# A nanobody on the helical face of an AraC/XylS-type domain

The nanobody covers a mostly helical surface of an AraC/XylS-type helix-turn-helix domain from Mycolicibacterium. Aliphatic and aromatic side chains lie there among several arginines, beside a helix end that runs into a short loop.

Target sequence: MNSLLHLQPSNYHGDFVRPSERATLRVVRDAIEYIDAHLAEPLTMKTIANNIHMSIRSIQQGFRTQLGVTPIAYVRERRLVRVHDELADALPSDGAKVTAIATRWGFAHLGSFAAEYRKRWGESPSETLRR

Starting nanobody: QVQLQESGGGLVQPGGSLRLSCAASGTNFHIPGLGWYRQAPGKERELVASITLGGDTKYAESVEGRFTISRDNVKNTLYLQMNSLKPEDTAMYYCRDRIYDSWGQGTQVTVSS

Structure prediction before any mutation:
């Protein structure tokens, strides 16, 4: 529920943002939505920028100011979440393998993937899969 | 699609402490732009504190040094530790995701002797 709709719509400024910040939030949201919808595909700054019709610079600046991370770091984080969710949902009878799942989500260097996964989730990918 | 649920509010004496929690659930547990807002009766809703996915924090001048925002990305939970509470901190406190403009239902904090 937007604060413009809550109490004193014409004079309520609790959720008003400056026009430049509103435009930046729209860029970030559009980039996030594109990234999340295409996580299993190759993603580069050029691909993202072209598909949401924004400059690479505006996307990078928006991510830095609004999220405190780079767009590519955001992609890796979202892919880690997808790997985790897939491992957590797998049944032992499915024959699921950590390496296949990680590779499908775009992790090429499995040693660094495993270290990053443990840092994020507090357990190894294999430990998630076994549960 | 993200659902936010605040808890931890209550009645406390001046100088006391409370810890608010905001649990996130739904199809996206990783909320990029979280913050706490508050609204006192008859006043506009105002930002209290915000934290980015990268860990950058901002505080309203009126709470800096007394309140601490933090997030637990494993549990997908946002916290607000409120120390040295004053009667003027009395308000309904809301959790918000700035990127998707999602709000929780609020939790009441009342500071009264």
């Amino acid at each position: 529920m937007n604060s413009l709709l809550h109490l004193q719509p014409s004079n309520y400024h609790g959720d008003f943002v400056r026009p430049s910040e509103r435009a930046t939030l729209r860029v970030v949201r559009d980039a996030i939505e594109y990234i999340d919808a295409h996580l299993a595909e190759p993603l580069t700054m050029k691909t993202i920028a072209n598909n949401i019709h924004m400059s690479i610079r505006s996307i990078q600046q928006g991510f830095r100011t609004q999220l405190g991370v780079t767009p590519i770091a955001y992609v890796r984080e979202r892919r880690l979440v997808r790997v985790h969710d897939e491992l957590a949902d797998a049944l032992p009878s499915d024959g699921a393998k950590v390496t296949a799942i990680a590779t499908r989500w775009g992790f090429a260097h499995l040693g660094s993937f495993a270290a990053e996964y443990r840092k994020r989730w507090g357990e190894s990918p294999s430990e998630t899969l076994r549960r | 699609q993200v659902q936010l649920q605040e808890s931890g509010g209550g009645l406390v004496q001046p100088g006391g402490s409370l810890r608010l929690s905001c649990a996130a659930s739904g199809t996206n547990f990783h909320i990029p732009g979280l913050g706490w807002y508050r609204q006192a009766p008859g006043k506009e809703r105002e930002l209290v504190a915000s934290i980015t996915l990268g860990g950058d924090t901002k505080y309203a001048e009126s709470v800096e040094g007394r309140f601490t925002i933090s997030r637990d990305n494993v549990k997908n939970t946002l916290y607000l530790q409120m120390n040295s509470l004053k009667p003027e901190d009395t308000a309904m406190y809301y959790c918000r995701d700035r990127i998707y403009d999602s709000w929780g239902q609020g939790t009441q904090v009342t500071v009264s002797s």

All structures and outcomes here come from computer prediction, and none has been measured in an experiment. Nanobody residues are numbered sequentially, without an antibody scheme. Each step is compared with the parent sequence, the best design up to that point.

## CDR1 and CDR3 near the target's Arg78 and Arg29

Step 1 makes p.Asn28Leu in CDR1, and the predicted effect is neutral. The binder's Asn28 only grazes target Asp36 and Arg78, and leucine grazes Asp36 alone, so the added hydrophobic surface seems to find little to cover. Among other changes, framework Arg45 loses a hydrogen bond to target Tyr12, with no apparent net cost.

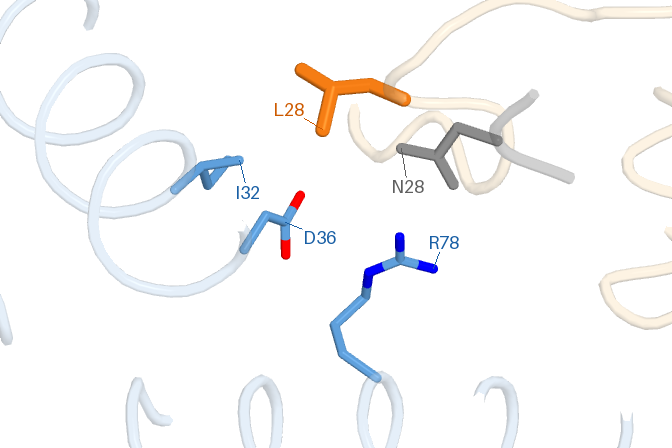
The p.Asn28Leu mutation near target Ile32, Asp36 and Arg78, with the old side chain in gray, the new one in orange and target residues in blue. In every panel, a dashed line is a polar contact in that particular model; only those that persist from model to model count as bonds in the text.

Step 2 combines p.Arg98Asn and p.Tyr100Asn in CDR3, with a neutral predicted effect. In the parent, Arg98 lies against target Leu25 and hydrogen-bonds to Gln66, while Tyr100 rests on target Arg29. The asparagines merely brush Leu25 and Arg29, and the pose shifts. These long side chains therefore look less important than their contacts suggest.

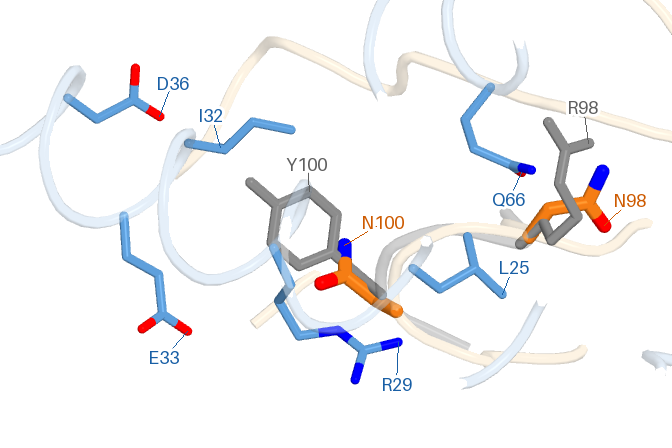
The p.Arg98Asn and p.Tyr100Asn mutations with target Leu25, Arg29 and Gln66 among the surrounding residues.

For p.Asp101Glu in CDR3, step 3, the predicted effect is also neutral. The aspartate has no stable contact with the target. In a shifted pose, the longer glutamate forms a salt bridge with target Arg29 but also approaches target Asp15, so attraction and repulsion may cancel.

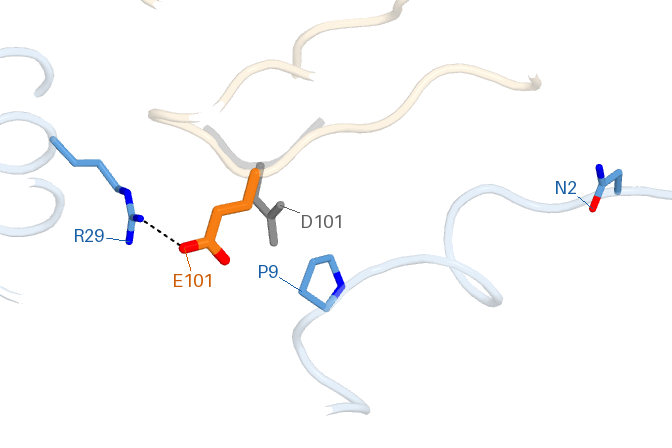
The p.Asp101Glu mutation with target Asn2, Pro9 and Arg29.

## CDR2 and CDR1 along the target's Leu67 and Glu77

Step 4 introduces p.Leu53Glu in CDR2, and the predicted effect is strongly negative. The binder's Leu53 makes a main-chain hydrogen bond with target Leu67 and sets its side chain against target Tyr74. With glutamate, no reliable binding mode emerges. A plausible reason is that a charge is costly to shield from water on this nonpolar patch.

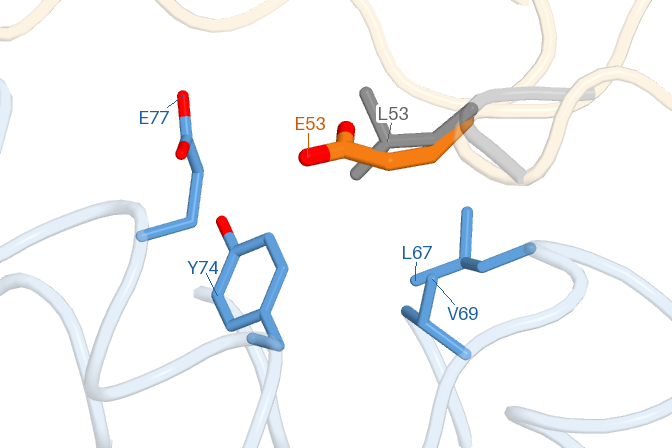
The p.Leu53Glu mutation with target Leu67, Val69, Tyr74 and Glu77.

Step 5 pairs p.His30Glu in CDR1 with p.Asp56Tyr in CDR2, for a negative predicted effect. The binder's His30 contacts target Val81 and hydrogen-bonds to Arg120. Glutamate trades these for a backbone hydrogen bond to target Arg78 and sits close to the like charge of Glu77. Asp56 only skims target Gly68, and tyrosine makes no lasting contact. Repulsion is a reasonable suspect, but the two mutations cannot be separated.

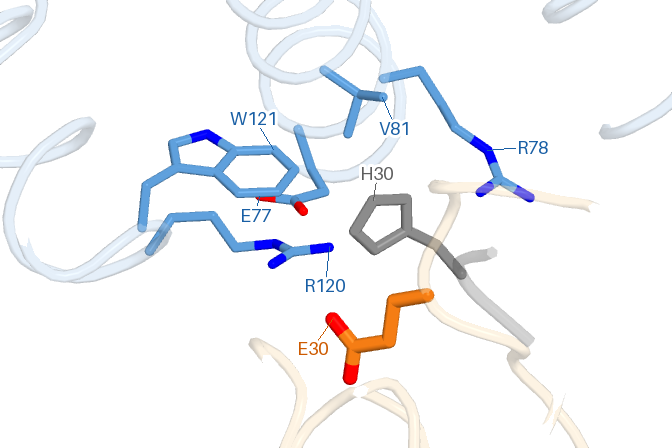
The p.His30Glu mutation with target Glu77, Arg78, Val81, Arg120 and Trp121.

With p.Leu53Thr in step 6, the predicted effect is negative. Threonine makes only glancing contact with target Leu67, lacking both the leucine's backbone bond and its packing against Tyr74. Being uncharged is evidently not enough here, and the site seems to need nonpolar bulk as well.

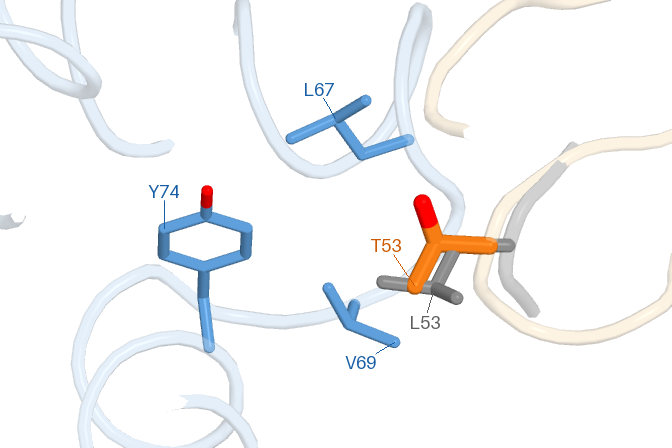
The p.Leu53Thr mutation with target Leu67, Val69 and Tyr74.

Step 7 tests p.Leu53Arg, whose predicted effect is strongly negative. The leucine's hold on target Leu67 and Tyr74 gives way to a complex that cannot be placed with confidence. Since both charges fare worse than threonine, the likely problem is charge itself, whatever its sign.

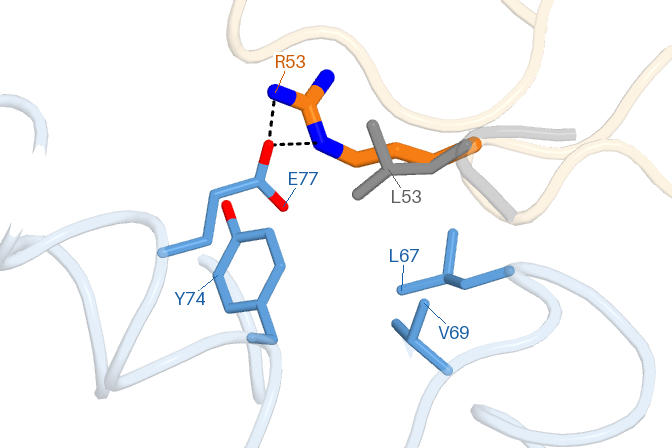
The p.Leu53Arg mutation with target Leu67, Val69, Tyr74 and Glu77.

Next door in CDR2, step 8 makes p.Thr52Glu, with a negative predicted effect. The binder's Thr52 packs against target Leu67 and hydrogen-bonds to its backbone, whereas glutamate hardly reaches Leu67 or Gly68. The pose moves, and the binder's Leu53 and Gly54 both lose their main-chain bonds to Leu67. Threonine's compact, hydroxyl-bearing side chain probably helps keep the loop seated.

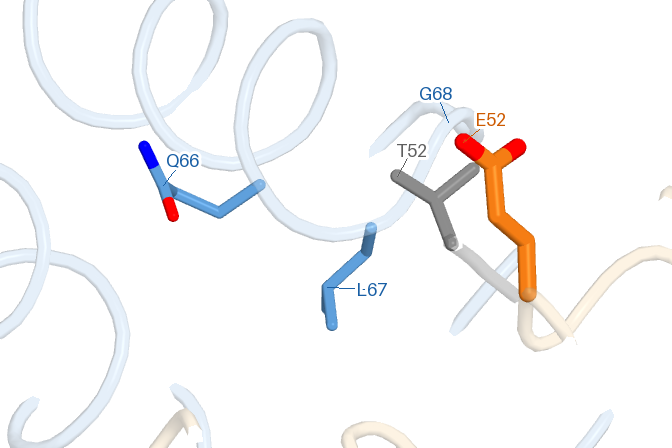
The p.Thr52Glu mutation with target Gln66, Leu67 and Gly68.

## CDR3 between the target's Arg29 and Leu67

Step 9 brings p.Ile99Tyr, and the predicted effect is negative. The binder's Ile99 packs against target Arg29 and Leu67 while its backbone hydrogen-bonds to Arg29. Tyrosine reaches target Leu25, Val28 and Leu67 and bonds to Gln66, but the pose shifts and its contacts with Arg29 disappear. The ring may be too large to sit where isoleucine does, despite its wider reach.

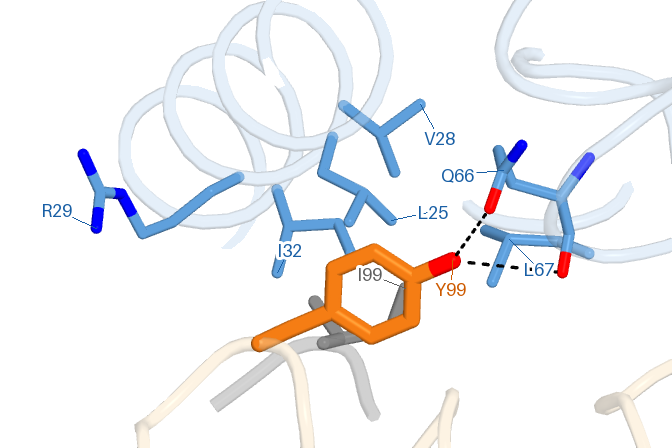
The p.Ile99Tyr mutation with target Leu25, Val28, Arg29, Ile32, Gln66 and Leu67.

In step 10, p.Ile99Ala has a strongly negative predicted effect. No dependable pose remains. Alanine retains the backbone atoms that bond to target Arg29, so the loss probably stems from removing the side chain that spans Arg29 and Leu67.

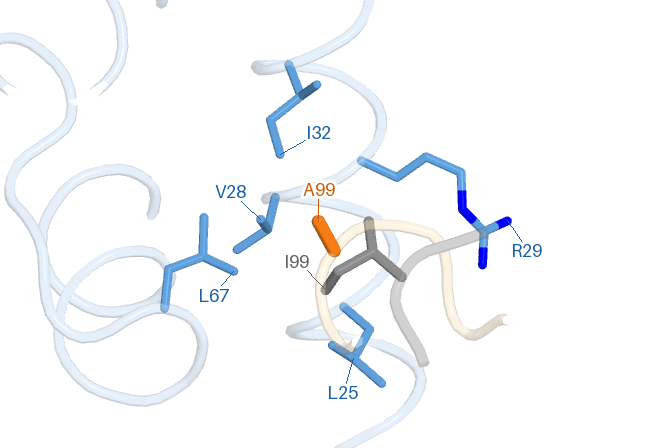
The p.Ile99Ala mutation with target Leu25, Val28, Arg29, Ile32 and Leu67.

For p.Ile99Arg, step 11, the predicted effect is strongly negative too. Again the prediction settles on no clear binding mode. Arginine supplies bulk, but it would bring a positive charge next to target Arg29, into space where isoleucine makes nonpolar contacts.

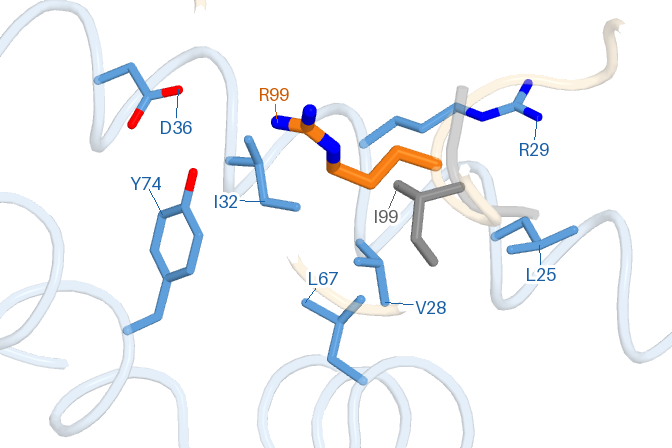
The p.Ile99Arg mutation with nearby target residues including Arg29, Ile32, Leu67 and Tyr74.

## The loops around the target's Leu67, Tyr74 and Arg78

Step 12 joins p.Pro32Leu in CDR1 to p.Thr52Asp in CDR2, and the predicted effect is negative. The binder's Pro32 rests on target Leu67, while the new leucine finds no consistent partner. Aspartate still packs against Leu67 but lacks threonine's hydrogen bond to its backbone. This echoes the glutamate result at position 52, although this step cannot apportion the loss.

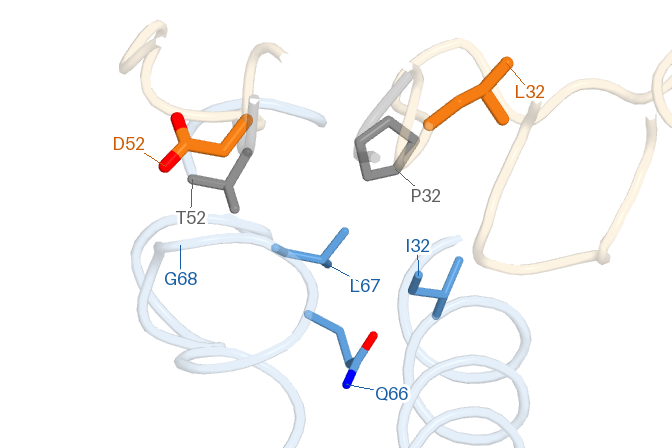
The p.Thr52Asp and p.Pro32Leu mutations with target Ile32, Gln66, Leu67 and Gly68.

Step 13 makes p.Asn28Glu, with a neutral predicted effect. Asparagine lightly touches target Asp36 and Arg78. Glutamate, in a shifted pose, only brushes Arg78 and forms no salt bridge with it. Together with the leucine result, this suggests that the side chain at binder position 28 contributes little directly.

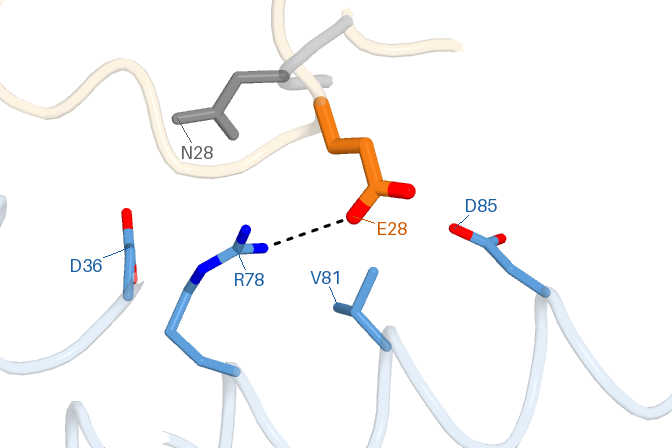
The p.Asn28Glu mutation with target Asp36, Arg78, Val81 and Asp85.

Step 14 combines p.Asn28Gly and p.Pro32Leu, and the predicted effect is positive. Glycine remains in marginal contact with target Arg78. Where proline touches Leu67, the binder's Leu32 now packs against target Ile32 and Tyr74. As the pose shifts, the binder's Leu53 moves from Tyr74 to Val69, and His30 leaves Val81.

The same leucine makes no stable contact in step 12, so its placement appears to depend on context. Glycine may loosen CDR1 enough to let it settle, or retaining Thr52 may be what matters. Neither mutation is tested alone, and both pass into the parent sequence.

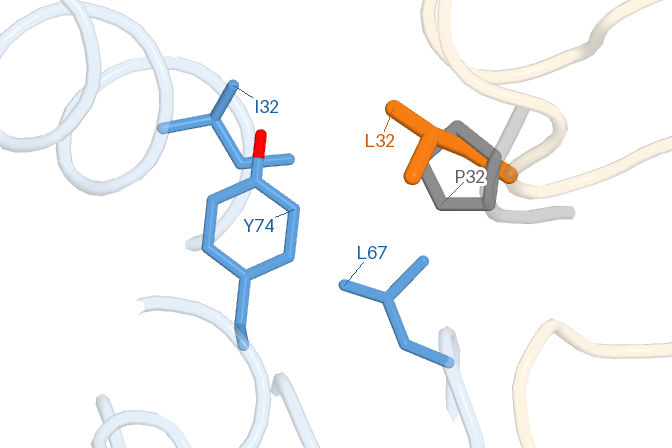
The p.Pro32Leu mutation with target Ile32, Leu67 and Tyr74.

On this new parent, step 15 adds p.His30Ile, for a positive predicted effect. The histidine here lies against target Glu77 and Arg78, whereas isoleucine packs against Arg78 and Val81. A branched hydrocarbon plausibly suits the valine and the aliphatic stem of the arginine, without the charge that glutamate puts near Glu77. The mutation is carried forward.

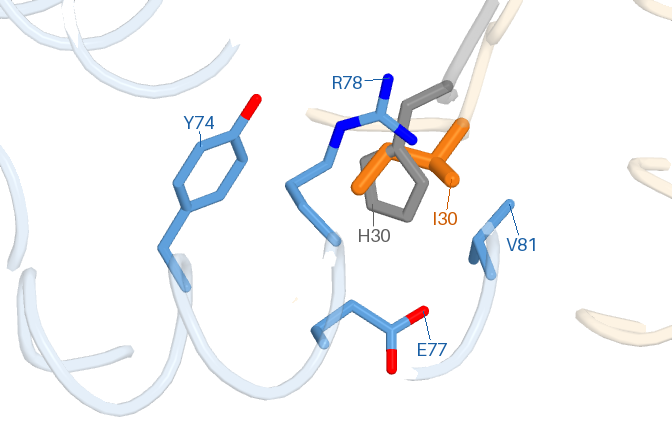
The p.His30Ile mutation with target Tyr74, Glu77, Arg78 and Val81.

Step 16 returns to CDR3 with p.Ile99Asn, and the predicted effect is strongly negative. Asparagine preserves the backbone hydrogen bond to target Arg29 but loses isoleucine's packing against Leu67. The pose shifts, and the binder's Leu32 also loses contact with Leu67. The backbone bond thus seems insufficient without a well-fitting nonpolar side chain.

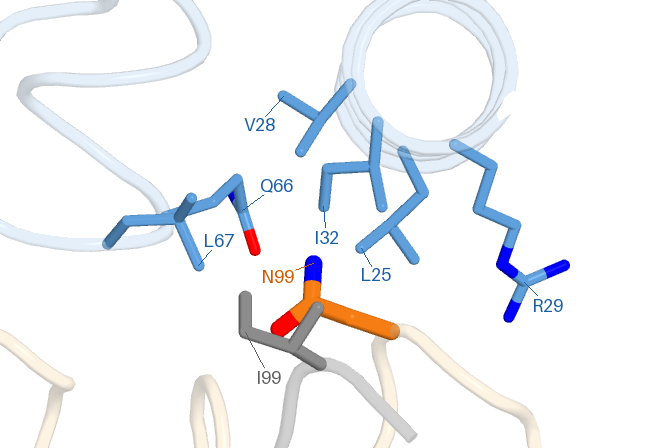
The p.Ile99Asn mutation with target Leu25, Val28, Arg29, Ile32, Gln66 and Leu67.

Step 17 introduces p.Gly33Asn in CDR1, and its predicted effect is positive. Glycine has no persistent contact, while asparagine hydrogen-bonds to the backbone of target Gln66. In the adjusted pose, the binder's Tyr100 gains packing against target Arg29 and Arg98 loses a backbone bond to it. The amide likely helps by engaging an available main-chain group, and the mutation is kept.

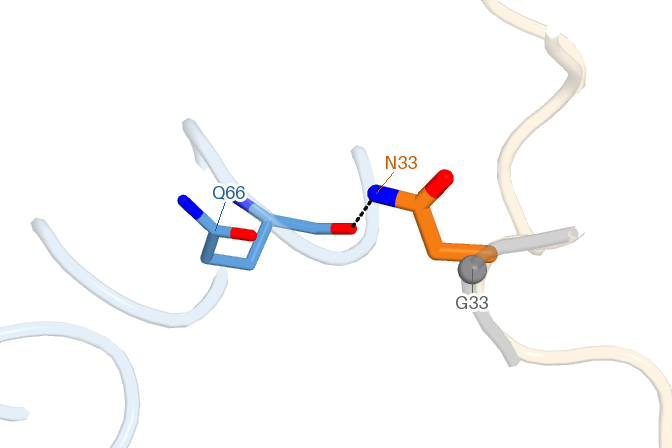
The p.Gly33Asn mutation with target Gln66.

## The assembled interface

The best design carries p.Asn28Gly, p.His30Ile, p.Pro32Leu and p.Gly33Asn, all in CDR1. Its interface is confidently modelled, and the predicted effect relative to the start is strongly positive.

Final nanobody: QVQLQESGGGLVQPGGSLRLSCAASGTGFIILNLGWYRQAPGKERELVASITLGGDTKYAESVEGRFTISRDNVKNTLYLQMNSLKPEDTAMYYCRDRIYDSWGQGTQVTVSS

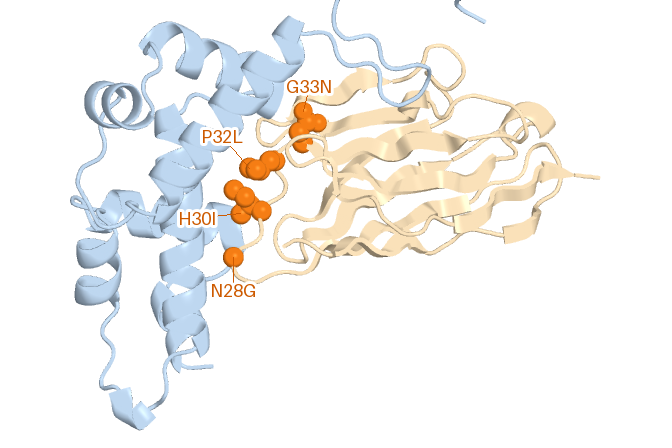
The whole final complex, with the target in pale blue, the binder in pale orange and side chains that differ from the start as orange spheres.

## What this target wants from a binder

The predictions favor a binder built around target Leu67, covering its side chain and bonding to its backbone. In CDR2, that means threonine at 52 and leucine at 53, with Leu53 and Gly54 supplying main-chain hydrogen bonds. In CDR3, it means isoleucine at 99, against Leu67 and backbone-bonded to target Arg29.

In CDR1, they favor an aliphatic residue at 30 to cover target Tyr74, Arg78 and Val81, and asparagine at 33 for the backbone of Gln66. Leucine at 32, lying on target Leu67 and Tyr74, is supported only alongside glycine at 28, whose backbone bonds to Arg78 in the final model. Binder positions 28, 98, 100 and 101 tolerate the substitutions tried on the starting design.

The predictions argue against charge or a small polar residue at binder position 53, acids at 52, and probably an acid at 30 near target Glu77. At 99, smaller, polar, charged and aromatic replacements are all disfavored, making isoleucine the residue to keep.